A nanobody against a mixed surface of strand, helix and loop

A surface that mixes greasy side chains, charged groups and exposed backbone poses a problem of compromise: a partner must cover the nonpolar parts without stranding polar groups away from water. The site considered here, on the UPF0235 protein DRP57_06955 from Spirochaetota, was such a surface, assembled from strands, a helix and adjoining loops.

The target sequence was: MRVSIKVIPAAGSNKINGCKNGELVVKVKAQAEKGKANKELLKYISKLCGIPRSEISIVSGSVSHHKIIEIPDEYKKNIEKLR

The starting binder was a nanobody of 122 residues: QVQLQESGGGLVQAGGSLRLSCAASGRIDSTYQMGWFRQAPGKEREFVAAVRLSDGSTYNADSVKGRFTISRDNAKNTVSLQMNSLKPEDTAVYYCAASYGLYFSPEVVDYWGQGTQVTVSS

Predicted complex (target, then binder):
């Protein structure tokens, strides 16, 4: 299933910053460059929701702050709780 | 397949109100969310409001908070958008949308309506 996320890179810490304008806002402590923010995002979501990191992917927005990730459907409620 | 049909668009003076409705012609189960996007000329389609069908929870874009209210009627398989205190910047084509995906952006939408024009004159 797909999840709509806005990533704020180079934050002081990893944080779920609520739902804003239809997107889950996620602050990540990694810089935006060379895929560092993407890796930190997937690691953080994996940890919070208990999703194996190999089962999370970015399907849209690799070089954008507006991202679509793909997760297994069984974790839908875990993601819904993050807001 | 699911088809979405909007109604209730039109021309209204600033400060006025309109109520949009969206009817689904197929089965949309409670694991979906439904809502509204809008697109002004020369701009990208933007989120307006959504309701989660499982629990009725709603959320709005900041630009319409306090003015627009989304509601659902499960018996009629419809979603409505009450738009109050309308401004010229609310002028757009309004699209009903349904999504199994979470957090409501155009990229996660599974079903789009045809759109209904809302024009707010000063």
């Amino acid at each position: 299933m797909r999840v709509s996320i806005k990533v704020i890179p180079a934050a002081g810490s990893n944080k779920i910053n609520g739902c804003k304008n239809g997107e889950l806002v996620v602050k990540v402590k990694a810089q935006a460059e060379k895929g560092k923010a993407n890796k930190e995002l997937l690691k953080y979501i994996s940890k919070l929701c208990g999703i194996p990191r190999s089962e999370i992917s970015i399907v849209s927005g690799s070089v954008s702050h507006h991202k679509i990730i793909e997760i297994p459907d069984e974790y839908k409620k875990n993601i819904e709780k993050l807001r | 397949q699911v088809q979405l049909q909007e109604s209730g668009g039109g021309l209204v003076q600033a400060g006025g109100s309109l109520r949009l409705s969206c009817a689904a012609s197929g089965r949309i189960d409670s694991t979906y969310q439904m809502g509204w996007f809008r697109q002004a000329p020369g701009k990208e389609r933007e989120f307006v409001a959504a309701v989660r069908l499982s629990d009725g929870s709603t959320y709005n874009a900041d630009s319409v908070k306090g003015r627009f209210t989304i509601s659902r009627d499960n018996a009629k398989n419809t979603v409505s958008l009450q738009m109050n205190s309308l401004k010229p910047e609310d002028t757009a084509v309004y699209y009903c949308a349904a999504s199994y995906g979470l957090y409501f952006s155009p990229e996660v939408v599974d079903y789009w309506g045809q759109g209904t024009q809302v024009t707010v004159s000063s």

All structures and binding outcomes described here were computed predictions, not measurements. Each step made substitutions in the template, the best design up to that point, and was judged against it.

Applying p.Arg52Pro and p.Tyr59Asp to the binder's CDR2 loop raised predicted binding. Arg52 had held a positive charge near target Arg83, whereas proline packed against that residue. Asp59 kept the tyrosine's contact with target Cys19 and added a hydrogen bond to the backbone of Gly22. Binder Ser54 and Tyr103 also gained hydrogen bonds to target Glu80, while Tyr100 lost its packing against target Asp73. Relief of charge repulsion plausibly helped, although neither substitution was tested alone. Both were carried forward.

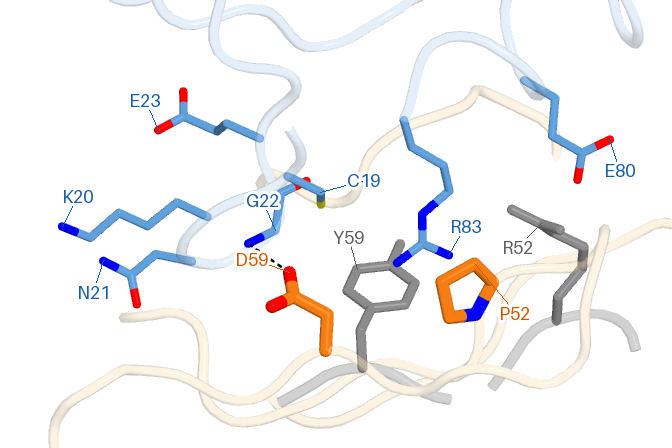
The substitutions p.Arg52Pro and p.Tyr59Asp near target Cys19, Gly22, Glu80 and Arg83, with old side chains gray, new ones orange and target residues blue. Dashes in these pictures mark polar contacts in a single prediction; the text counts only contacts that most of the models share.

The substitution p.Ser54Arg left the nanobody a far weaker predicted binder. Ser54 had rested against target Glu80 and bonded to it through its own backbone, but the variant could not be placed reliably. Although arginine can pair with glutamate, its bulk and charge may have been unwelcome near target Arg83. Serine stayed.

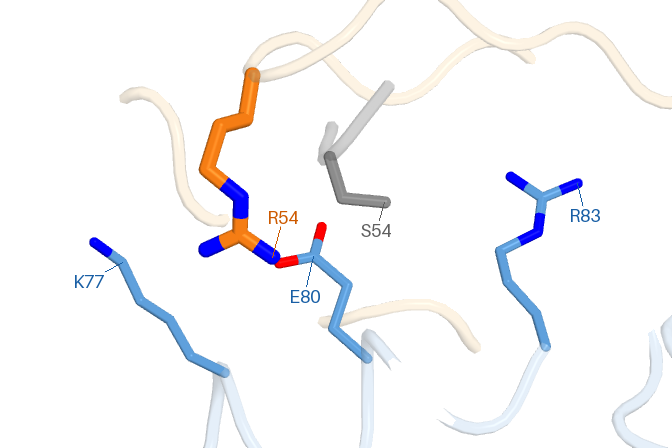
The substitution p.Ser54Arg, laid onto the template's pose, with target Lys77, Glu80 and Arg83.

The computed outcome of p.Leu102Arg with p.Glu107Asp, both in CDR3, was a large loss of binding. Leu102 had nestled among target Met1, Val3, Lys76, Ile79 and Glu80, pairing its backbone with those of Arg2 and Ser4. Glu107 had touched target Ile68 and hydrogen-bonded to Ser60. No dependable complex emerged, and the pair was dropped. Burying a charge in the leucine's place was a likely cost, though the shorter acid might also have fallen out of reach of its partners.

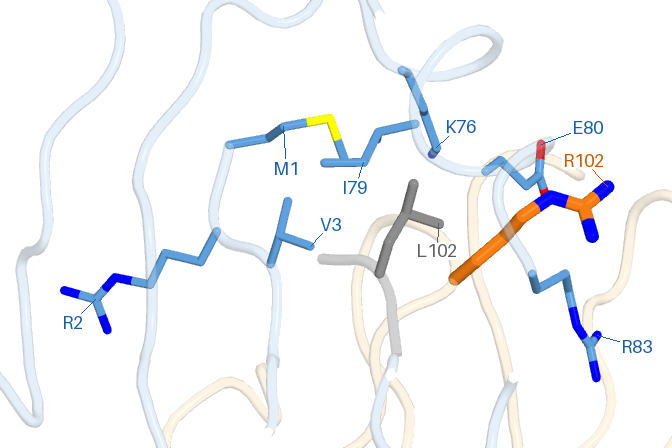
The substitution p.Leu102Arg, overlaid on the template among target Met1, Val3, Lys76 and Ile79.

Owing to p.Pro52Ser and p.Tyr100His, the modelled complex weakened greatly, and the template was kept. Pro52 had packed against target Arg83, while Tyr100 in CDR3 had covered target Met1 and Lys76, its backbone bonding to the latter. Both replacements offered less nonpolar surface, but with the variant's arrangement uncertain, the loss could not be assigned to either.

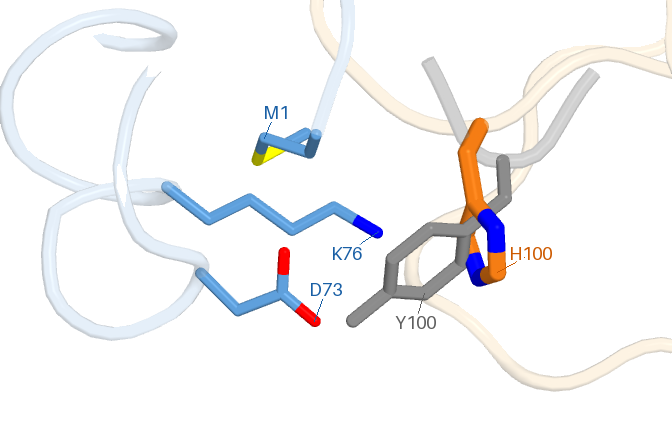
The substitution p.Tyr100His, overlaid on the template beside target Met1, Asp73 and Lys76.

In this binder, p.Phe104Met sharply reduced predicted binding and was discarded. Phe104 in CDR3 had formed a backbone-to-backbone hydrogen bond with target Gly22. Methionine could make the same bond, so that contact did not explain the result. The ring may have supported the shape of the binder's own loop.

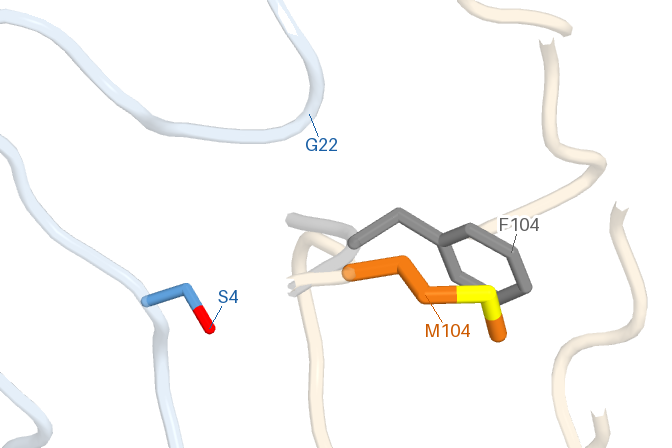
The substitution p.Phe104Met near target Ser4 and Gly22.

Introduced into the template, p.Leu102Ile produced a large loss in expected binding. Isoleucine matches leucine in size and greasiness but branches nearer the backbone. The absence of a credible complex suggested that the fit among target Met1, Val3 and Ile79, or the adjoining backbone pairing, depended on shape as well as hydrophobicity. Leucine was retained.

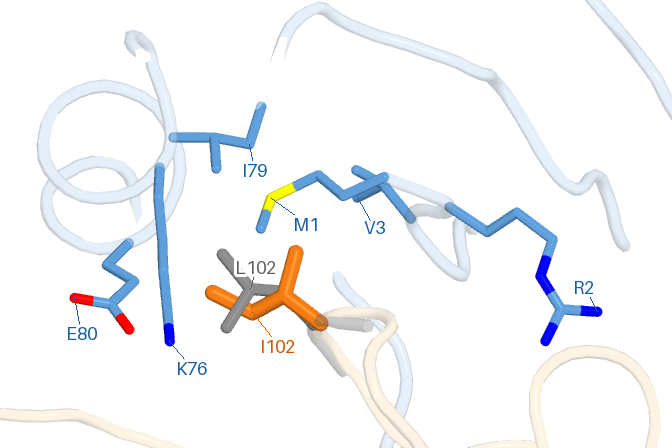
The substitution p.Leu102Ile among target Met1, Arg2, Val3 and Ile79.

When p.Leu102Tyr was applied, predicted binding fell steeply, and the template stood. The variant had no well-defined placement. A long, rigid ring with a polar tip was probably a poor match for the space that leucine had filled between the target's first strand and its helix.

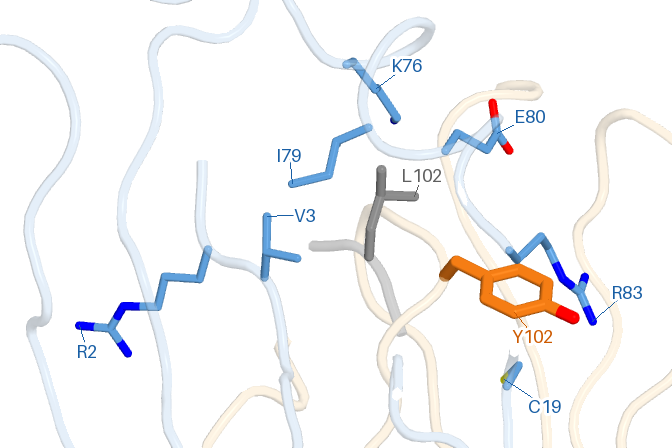
The substitution p.Leu102Tyr, laid onto the template's pose, with target Val3, Ile79, Glu80 and Arg83.

The substitution p.Phe104Pro left a much weaker binder in the prediction and was not kept. Proline lacks an amide hydrogen and restricts the backbone, which could have disturbed the bond to target Gly22. Since methionine had also fared badly, however, loss of the aromatic ring was the simpler inference.

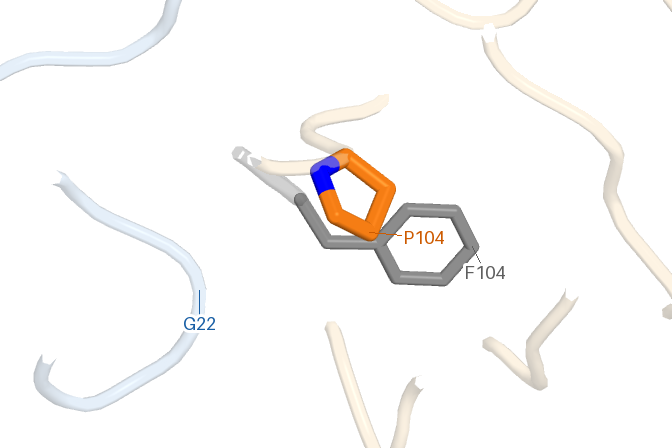
The substitution p.Phe104Pro beside target Gly22.

The outcome of p.Gly101Tyr with p.Tyr103Gln was a severe loss of modelled binding. Binder Gly101 had only grazed target Met1 and Arg2. Tyr103 had lain against target Val3, Ser4, Cys19, Glu23, Leu24 and Arg83, and hydrogen-bonded to the backbone of Ile79, Glu80 and Arg83 at the end of the helix. Glutamine probably could not replace that broad ring, but added bulk at position 101 might equally have distorted the loop. The variant's contacts remained unresolved, and neither substitution was adopted.

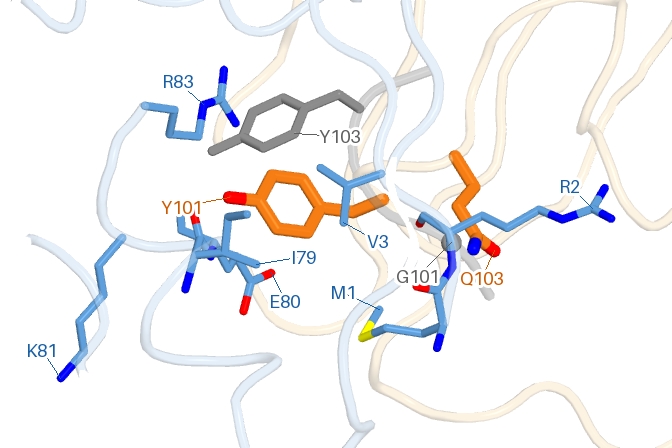
The substitutions p.Gly101Tyr and p.Tyr103Gln, overlaid on the template near target Met1, Arg2, Ile79 and Arg83.

Owing to p.Ser57Gly in CDR2, the predicted complex strengthened. Ser57 had hydrogen-bonded to target Arg83, whereas glycine made no lasting contact. Binder Asp59 now formed a salt bridge with Arg83, giving up its bond to target Gly22. Binder Tyr103 gained packing against target Ile79, and Ser54 lost its packing against target Glu80. Removing the serine may have freed the arginine for a charged partner, so that surrendering a contact improved the whole. This variant became the template.

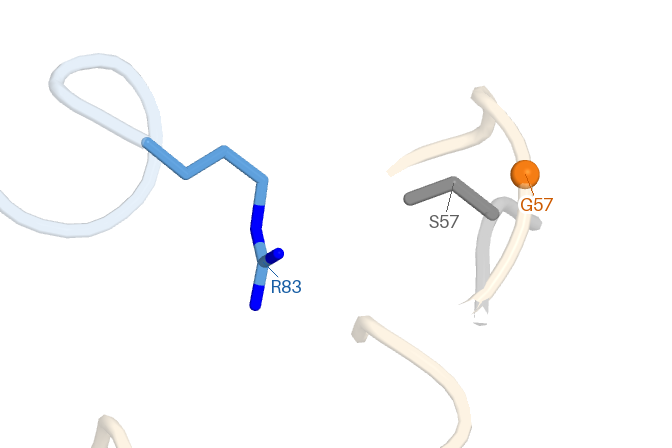
The substitution p.Ser57Gly near target Arg83.

In this binder, p.Leu53Arg with p.Phe104Ser greatly reduced computed binding, leaving no trustworthy arrangement. The backbone of Leu53 had bonded to target Glu80, and that of Phe104 to target Gly22. The result agreed with a need for the ring at position 104, although the arginine's share was unknown. Both were set aside.

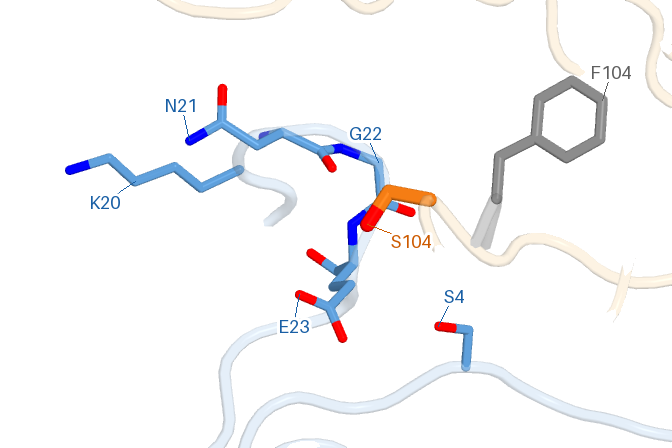
The substitution p.Phe104Ser, overlaid on the template near target Ser4, Asn21 and Gly22.

Introduced together, p.Thr31Arg and p.Gly101Lys produced a large predicted loss in binding and were not retained. Thr31 in CDR1 had bonded through its backbone to target Lys76, and Gly101 had lain lightly against target Met1 and Arg2. The new contacts could not be established, but both substitutions put long, positive side chains near positive target residues, making repulsion or crowding plausible.

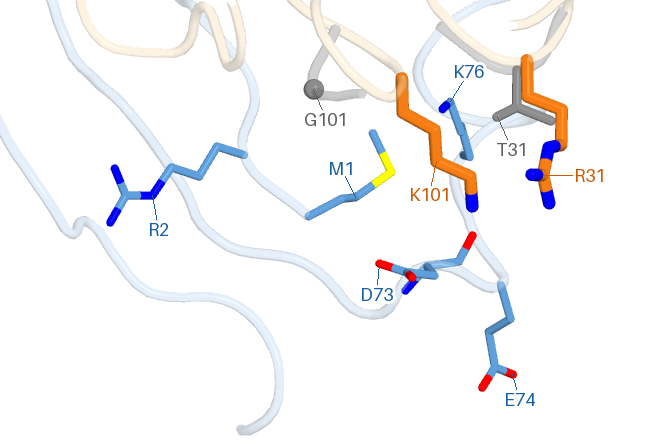
The substitutions p.Thr31Arg and p.Gly101Lys, laid onto the template's pose, with target Met1, Arg2, Asp73 and Lys76.

When p.Thr31Trp was applied, expected binding dropped heavily, and threonine stayed. The old backbone bond to target Lys76 did not by itself account for this, and no reliable new contacts emerged. Because tryptophan is uncharged, limited room was an explanation that could also cover the earlier arginine.

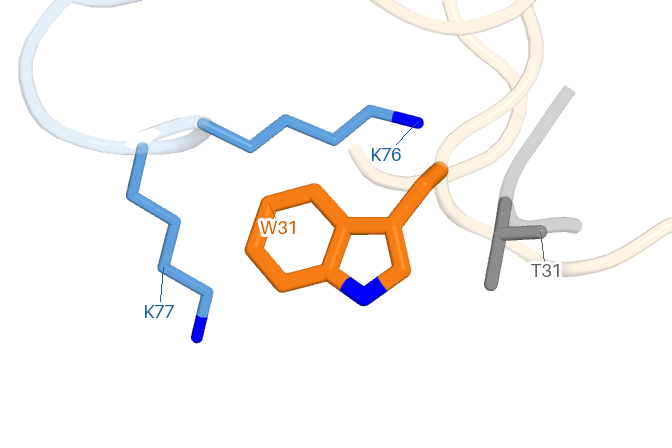
The substitution p.Thr31Trp, overlaid on the template beside target Lys76 and Lys77.

The pair p.Leu102Ile and p.Ser105Lys left the nanobody a far weaker modelled binder, with no settled placement, and was dropped. Leu102 had still been lodged between the target's strand and helix, and Ser105 had hydrogen-bonded to target Ser4. Isoleucine alone had already been very costly, so this step revealed little about the lysine.

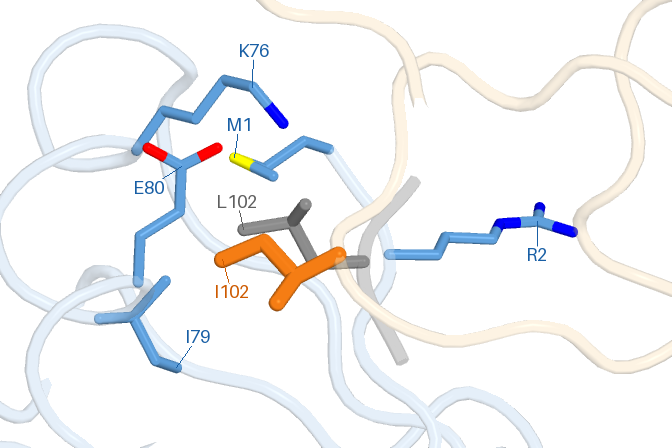
The substitution p.Leu102Ile among target Met1, Lys76, Ile79 and Glu80.

The predicted outcome of p.Asp59Thr was a loss of binding, clear though less severe. Threonine preserved the packing against target Cys19, and binder Ser54 regained its packing against target Glu80, but the salt bridge to Arg83 disappeared. This pointed to the negative charge as the useful feature of Asp59, which was kept.

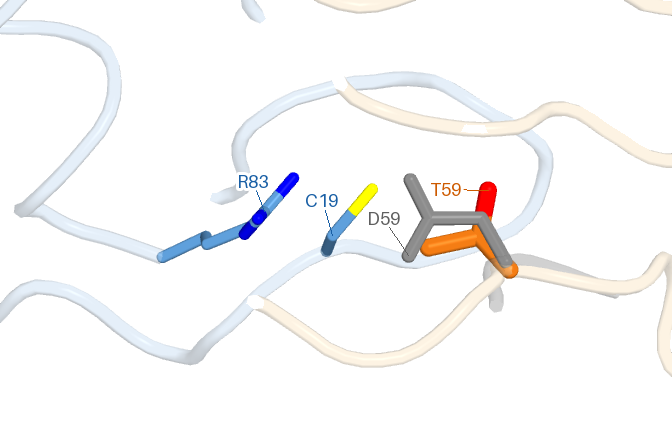
The substitution p.Asp59Thr beside target Cys19 and Arg83.

Owing to p.Tyr100Ser, the computed complex weakened drastically, and tyrosine was retained. In this template, Tyr100 had packed against target Met1 and Asp73, hydrogen-bonded to Asp73, and bonded through its backbone to Lys76. Serine kept a hydroxyl but presumably lacked the reach and surface to do the same work; its own contacts could not be defined.

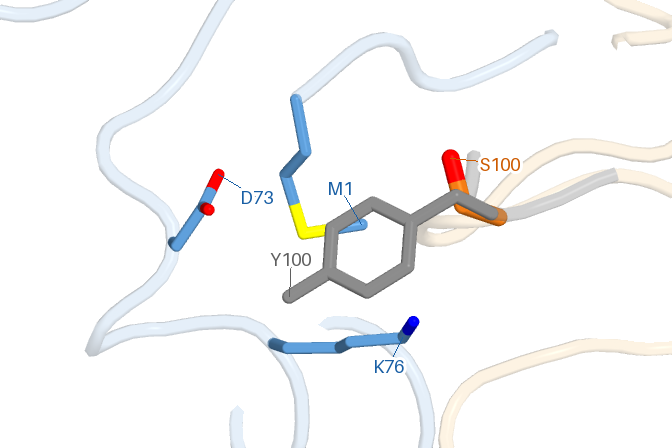
The substitution p.Tyr100Ser, overlaid on the template near target Met1, Asp73 and Lys76.

The best design overall carried p.Arg52Pro, p.Ser57Gly and p.Tyr59Asp. It was predicted to bind far better than the starting nanobody, with moderate confidence in its interface.

Its sequence was: QVQLQESGGGLVQAGGSLRLSCAASGRIDSTYQMGWFRQAPGKEREFVAAVPLSDGGTDNADSVKGRFTISRDNAKNTVSLQMNSLKPEDTAVYYCAASYGLYFSPEVVDYWGQGTQVTVSS

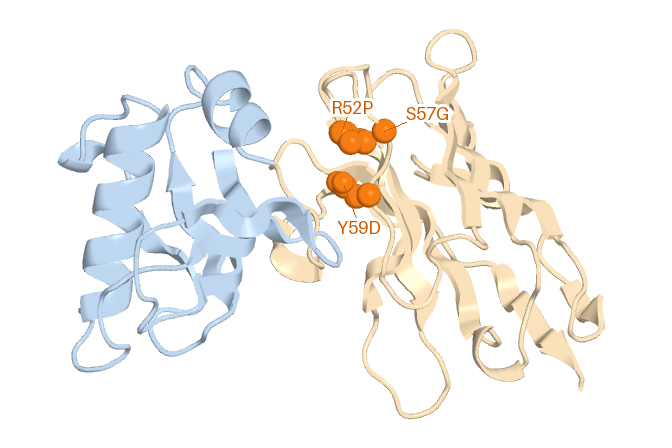
The whole final complex, with the target pale blue, the binder pale orange and the substituted positions 52, 57 and 59 as orange spheres.

Taken together, the predictions favored a binder anchored by CDR3: leucine at 102, fitted between strand and helix with its backbone paired to the target's; tyrosine at 103, combining broad packing with bonds to the helix end; tyrosine at 100, over target Met1 and Asp73; and phenylalanine at 104, perhaps as a support for the loop. In CDR2 they favored surroundings suited to target Arg83, with an acid at 59, glycine at 57 and, alongside these, proline in place of arginine at 52. They disfavored reshaping the leucine, removing the rings at 100 or 104, and placing bulky residues at 31 or 54. Every variant that added a positive side chain also fared badly, although most carried another substitution, so charge alone was not established as the cause.